Interface edits to a minibinder for ribose 5-phosphate isomerase B

The surface covered by the binder consisted mainly of a helical stretch near the C-terminus of ribose 5-phosphate isomerase B from Enterococcaceae. It had arginines at one end, hydrophobic side chains in the middle and glutamates at the other end. The 93-residue minibinder lay against it with its second and third helices. All structures and binding changes described here came from a computational model, and none was observed experimentally.

Target sequence: MKLALGNDHAGYKLRKVAIEVATDLGYEIVDFGTTDELAVYTTPIAEKVANYVVENQGKGLLICGSGVGMSIAANKDPGVRCVCCSDLFTCESSRLHNNTNILALGSRVVNLATAENLIRRWLQAEYEGGRREIAYELITELEERYLQVKARE

Starting binder sequence: GLEELAKKSMAALKKVIAQLRKTKAAVENGADADTYEAMLEEADVLFDEAFVLVKEYKERAKHEEPDEDVKADIDIAYNNALDLYDETTELMQ

Backbone model:
Amino acid sequence: MKLALGNDHAGYKLRKVAIEVATDLGYEIVDFGTTDELAVYTTPIAEKVANYVVENQGKGLLICGSGVGMSIAANKDPGVRCVCCSDLFTCESSRLHNNTNILALGSRVVNLATAENLIRRWLQAEYEGGRREIAYELITELEERYLQVKARE
Amino acid sequence: GLEELAKKSMAALKKVIAQLRKTKAAVENGADADTYEAMLEEADVLFDEAFVLVKEYKERAKHEEPDEDVKADIDIAYNNALDLYDETTELMQ
């Protein structure tokens, strides 16, 4: 199993716990994190993780200061269902009910212990499917509709 | 046809919603667990029946020209049933 990981400089302090939890659960890290402390461009990192997740039908983890910007950017990719959260209920529910494929965390929002719990619970939780599929498909229909709407000028 | 399937789907969803409202009210009013668990089991049977019909409707709607207002009504009712189910089961915890 592979997990795409993306972080900017602000998210760097949570990298180790993210890798440790994912490795403990049997994931191999595909690392798109920044190697340049001065180049903190959130969008390109989120885009690379999103592309990987969609192309491989995999999972991804994004870490920045708040998580918000990366989650917004990732969600522009059709097929991405990114959740940005800081509580266990939303984190786990996003997997069980919404089939999220990317988790976004803010290093200024959660500490190491919270990040470990969120990442572990999110990676372990399995999408329920079944009745949830119809609601999931409503969002797919929304995506398809907007993709058919050409340039809005 | 698709219109008849839409009517069956909406009727089934209305039954699910009505049963879930009764179940939720029973939990809120302090019914014992045996009572509201039996009511939830009845809601589950109804929801499974509605799920089958709505899934068939949605599949046919991809290949036929549905009335978009009717399709939207079914989508709204289905999401309402899901939300109500989740609200009801969370009260039981």

At the start, the binder's Asp44, Phe47, Asp48, Phe51 and Tyr78 surrounded the target's Arg131, and its Leu82 and Asp86 met Arg132. Further along, the binder's Val54 touched the target's Ile134, Asp75 touched Leu138, and Lys58 paired with Glu141. Each mutant carried one edit to the binder and was compared with the reference, meaning the best design up to that point.

The first mutant, L82Q, left predicted binding about the same. Gln82 on the third helix rested against the target's Arg132 as leucine had, suggesting that this spot could take a polar side chain of similar size. Elsewhere, contact with the target's Ile134 passed from the binder's Val54 to Lys58. The starting design remained the reference.

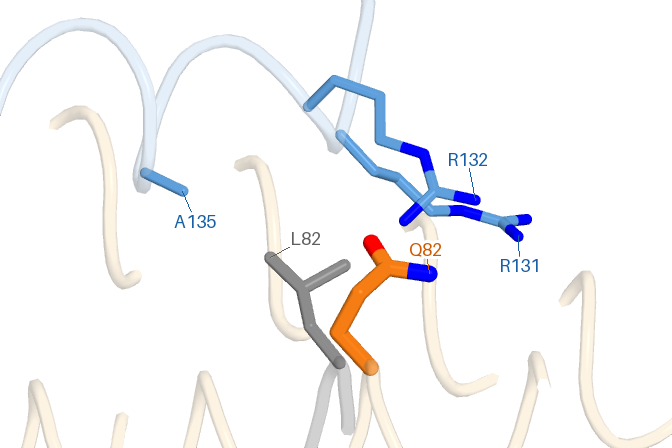
L82Q beside the target's Arg131, Arg132 and Ala135, with the old side chain in gray, the new one in orange and target residues in blue. These views use one predicted model apiece and draw its polar contacts as dashes; only those that persist from model to model count as bonds in the text.

F47L was predicted to impair binding. Phe47 on the second helix had lain against the target's Arg131, and with leucine the model could not place the binder reliably. A flat aromatic ring offers arginine a broad face, which the smaller, branched leucine may have failed to supply. The edit was dropped.

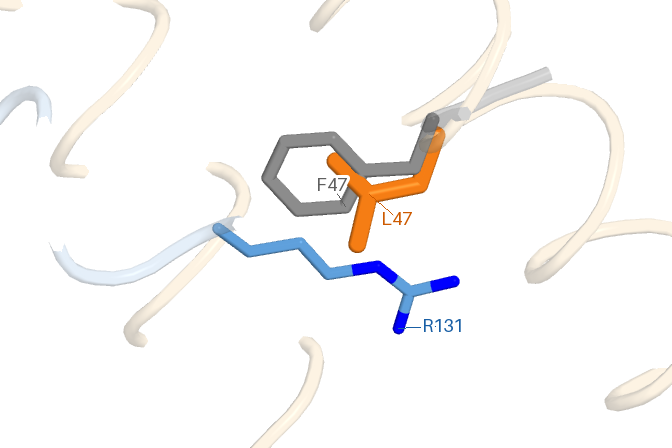
F47L with the target's Arg131.

With Y78T, the modelled interaction got much weaker. Tyr78 on the third helix had hydrogen-bonded to the backbone of the target's Arg131 and leaned on Ile134. The mutant had no dependable docked structure. Threonine also has a hydroxyl, but it probably lacked the reach to replace either contact, and tyrosine stayed.

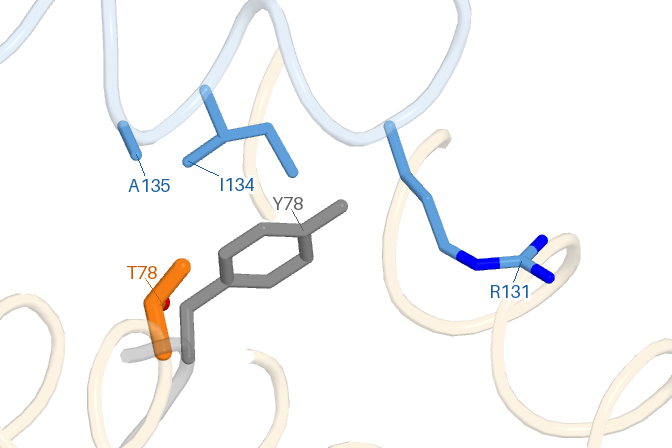
Y78T near the target's Arg131, Ile134 and Ala135.

L82W made the design far less likely to bind, by the model. The original leucine had sat against the target's Arg132, whereas the tryptophan mutant gave no trustworthy arrangement of the complex. Since glutamine had been tolerated here, the likely difficulty was fitting a bulky, rigid indole. Leucine was kept.

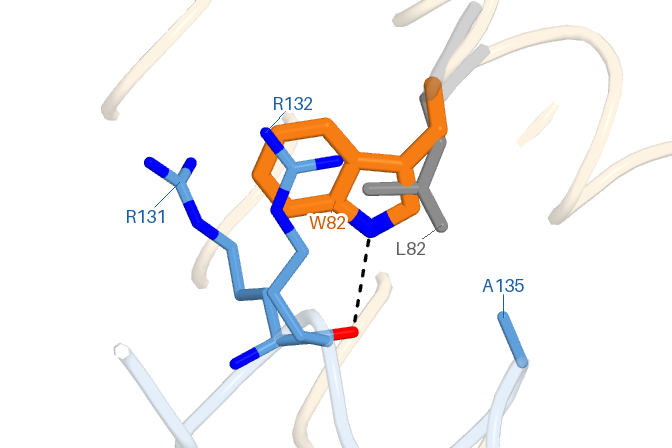
L82W alongside the target's Arg131, Arg132 and Ala135.

K58P was predicted to impair binding severely. Lys58 had formed a salt bridge with the target's Glu141, and without it the binder's placement became uncertain. Proline removes the positive charge and, lacking a backbone NH, could also have distorted the second helix. The mutant could not separate these effects and was discarded.

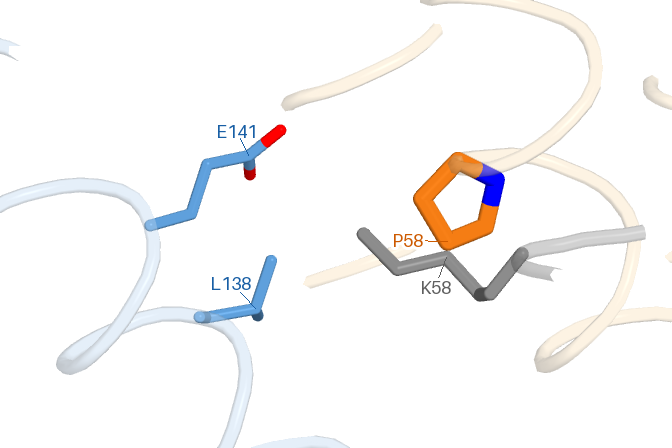
K58P with the target's Leu138 and Glu141.

For D48M, the modelled interaction was much weaker. Asp48 on the second helix had made a salt bridge with the target's Arg131, and the model found no convincing fit with methionine in its place. A neutral side chain cannot balance arginine's charge, so the neighbouring Asp44 was apparently not enough alone. The reference did not change.

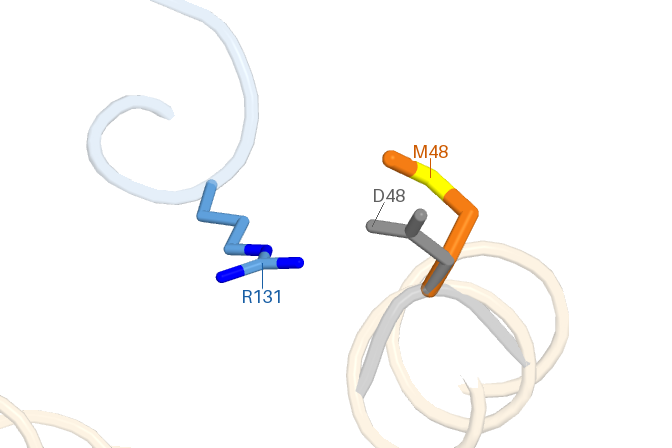
D48M laid onto the earlier design's pose, with the target's Arg131.

K58R was predicted to improve binding. Where lysine had paired with the target's Glu141, Arg58 bridged both Glu137 and Glu141 and also lay along Ile134 and Leu138. Arginine is longer and spreads its charge over a broad guanidinium group, which plausibly let it reach both carboxylates while covering the hydrophobic surface beside them. This mutant became the reference.

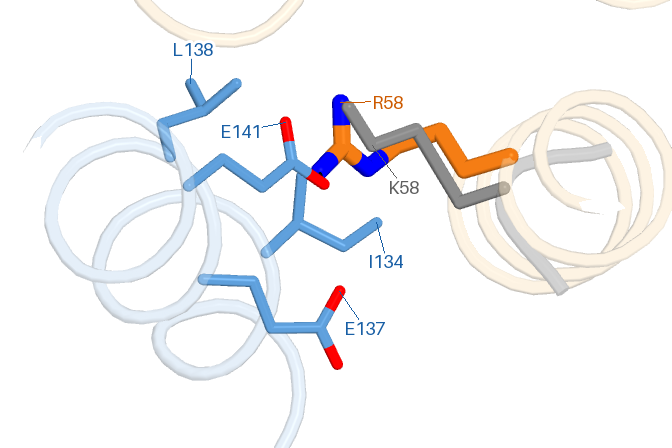
K58R among the target's Ile134, Glu137, Leu138 and Glu141.

E90K weakened the modelled interaction. In the reference, Glu90 near the end of the third helix lay against the target's Phe89, which Lys90 only grazed. Losing that contact may have mattered, as may adding positive charge to a binder facing arginines. Glutamate was retained.

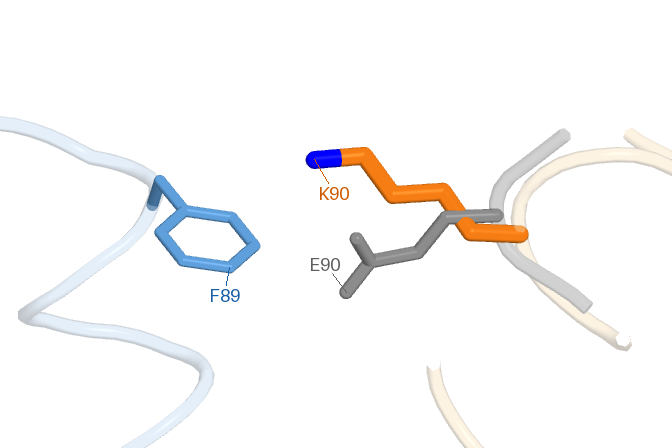
E90K next to the target's Phe89.

The F47W mutant was less likely to bind, by the model. Trp47 still met the target's Arg131, but the binder's Glu90 lost its contact with the target's Phe89. The larger ring may have shifted how the binder sat. With both leucine and tryptophan faring worse, the position seemed to suit phenylalanine's size and shape, and it was left alone.

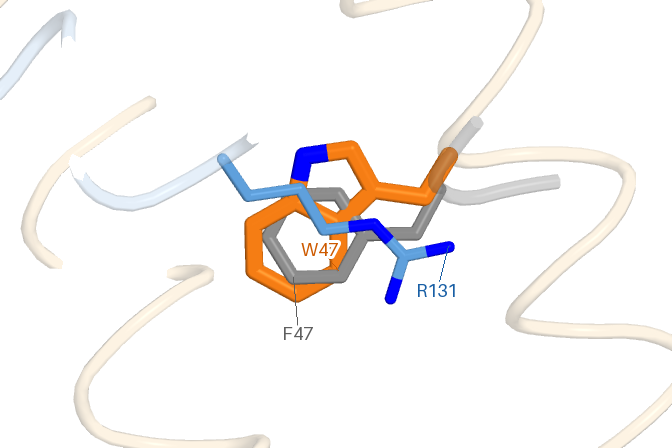
F47W with the target's Arg131.

F51Y was predicted to impair binding. Tyr51 on the second helix covered the target's Gly130, Arg131 and Ile134, just as phenylalanine had, so the local contacts did not explain the result. Elsewhere, the binder's Leu82 moved from Arg132 to Arg131, and Glu90 came away from Phe89. The added hydroxyl may have nudged the interface out of position, and the edit was not kept.

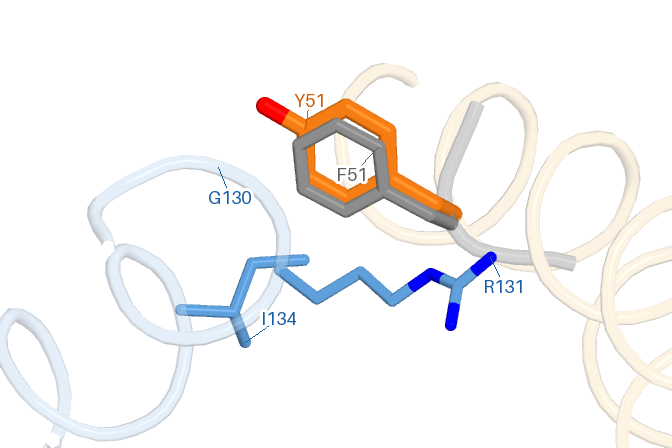
F51Y beside the target's Gly130, Arg131 and Ile134.

With N79L, the modelled interaction got stronger. Asn79 on the third helix had made only marginal contact with the target's Ala135 and Leu138, while Leu79 settled against both. These residues offer no side-chain hydrogen bonds to an amide, so a hydrocarbon side chain was probably the better match. The reference now carried K58R and N79L.

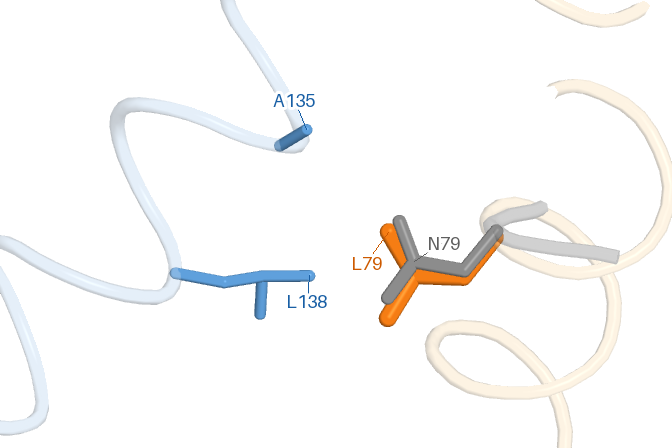
N79L with the target's Ala135 and Leu138.

Y78G left the design less likely to bind, by the model. Glycine lost tyrosine's hydrogen bond to the backbone of the target's Arg131 and scarcely reached Ile134. The binder's Val54 also left Ile134, and Arg58 gave up its salt bridges to Glu137 and Glu141, hydrogen-bonding to the Ile134 backbone instead. New contacts from Phe51 to the target's Glu133 and from Leu82 to Arg131 did not compensate. Together with the threonine result, this suggested that the large ring helped hold the binder in position, and Tyr78 stayed.

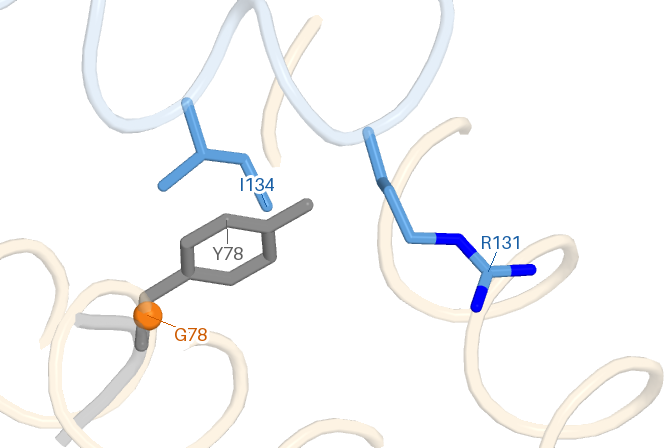
Y78G near the target's Arg131 and Ile134.

L79I made no appreciable difference to predicted binding. Ile79 touched the target's Ala135 and Leu138 as leucine had. The patch seemed to favor a hydrophobic side chain of this size without distinguishing where it branched. The reference kept leucine.

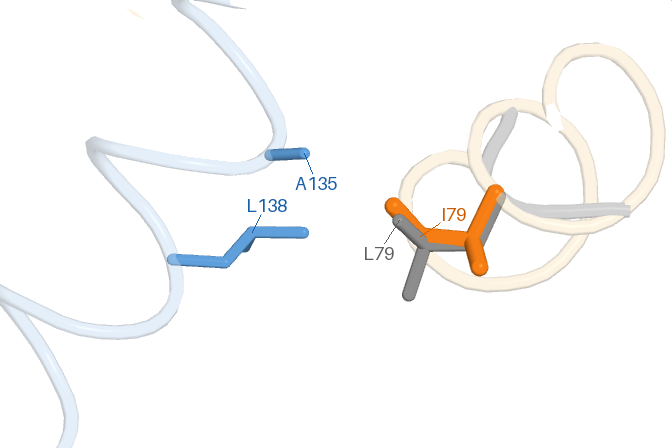
L79I with the target's Ala135 and Leu138.

After Y85L, the modelled interaction was essentially unchanged. Both tyrosine and leucine at this third-helix position only brushed the target's Arg131. Unlike Tyr78, this tyrosine apparently contributed little through its ring or hydroxyl. The edit was not adopted.

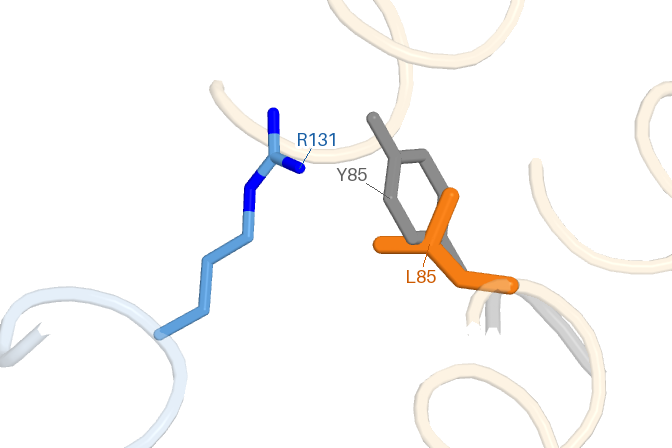
Y85L and the target's Arg131.

R58E was predicted to impair binding. The salt bridges to the target's Glu137 and Glu141 disappeared, along with the contacts to Ile134 and Leu138, and Glu58 placed a negative charge close to Glu141. Glutamate suits a helix well, so lost contacts and repulsion were likelier causes than a damaged fold. Arginine remained.

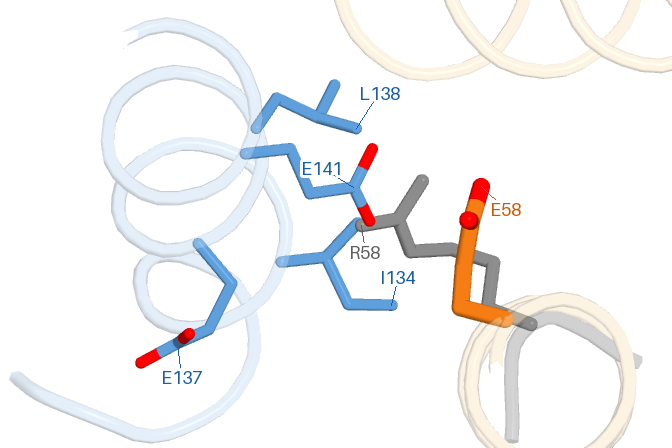
R58E among the target's Ile134, Glu137, Leu138 and Glu141.

The K71R mutant was about as likely to bind as the reference, by the model. Lys71 on the third helix formed a salt bridge with the target's Glu141, whereas Arg71 hardly reached it. That bridge may have added little because Arg58 already engaged the same glutamate. The swap that had helped at position 58 brought no predicted gain here, and lysine was kept.

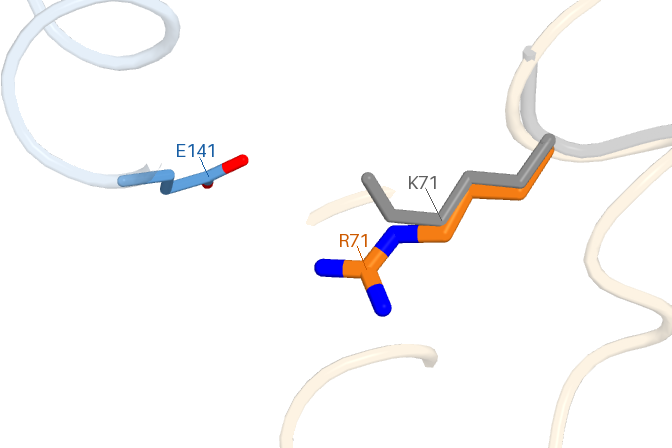
K71R with the target's Glu141.

The best design overall carried K58R and N79L. Its modelled interaction was much stronger than that of the starting design, and the model was confident in its interface.

Final binder sequence: GLEELAKKSMAALKKVIAQLRKTKAAVENGADADTYEAMLEEADVLFDEAFVLVKEYRERAKHEEPDEDVKADIDIAYLNALDLYDETTELMQ

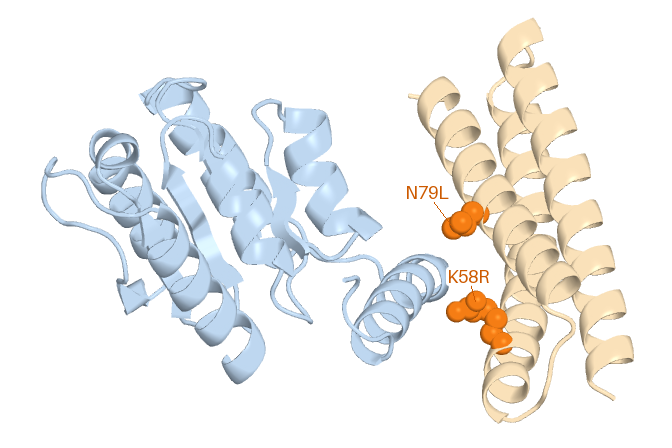
The whole final complex, with the target in pale blue, the binder in pale orange and the side chains that differ from the start as orange spheres.

Around the target's Arg131, the predictions favored a binder that combined negative charge with well-fitted aromatic rings. Asp48 supplied a salt bridge, phenylalanine was preferred at positions 47 and 51, and Tyr78 reached both the arginine's backbone and Ile134. The binder's Asp44, Val54, Asp75 and Asp86 also contacted the target in the final model, but their importance was not tested.

Along the rest of the site, the predictions favored leucine or isoleucine at binder position 79, against the target's Ala135 and Leu138, and arginine at 58, spanning Ile134, Leu138 and the acidic Glu137 and Glu141. Position 82, beside the target's Arg132, took a medium-sized side chain, either leucine or glutamine, and positions 71 and 85 tolerated the substitutions tried. The changes to avoid, by the model, were shrinking Tyr78, replacing Asp48 with a hydrophobic residue, putting proline or an acid at 58, a bulky ring at 82 or lysine at 90, and altering the size of either phenylalanine.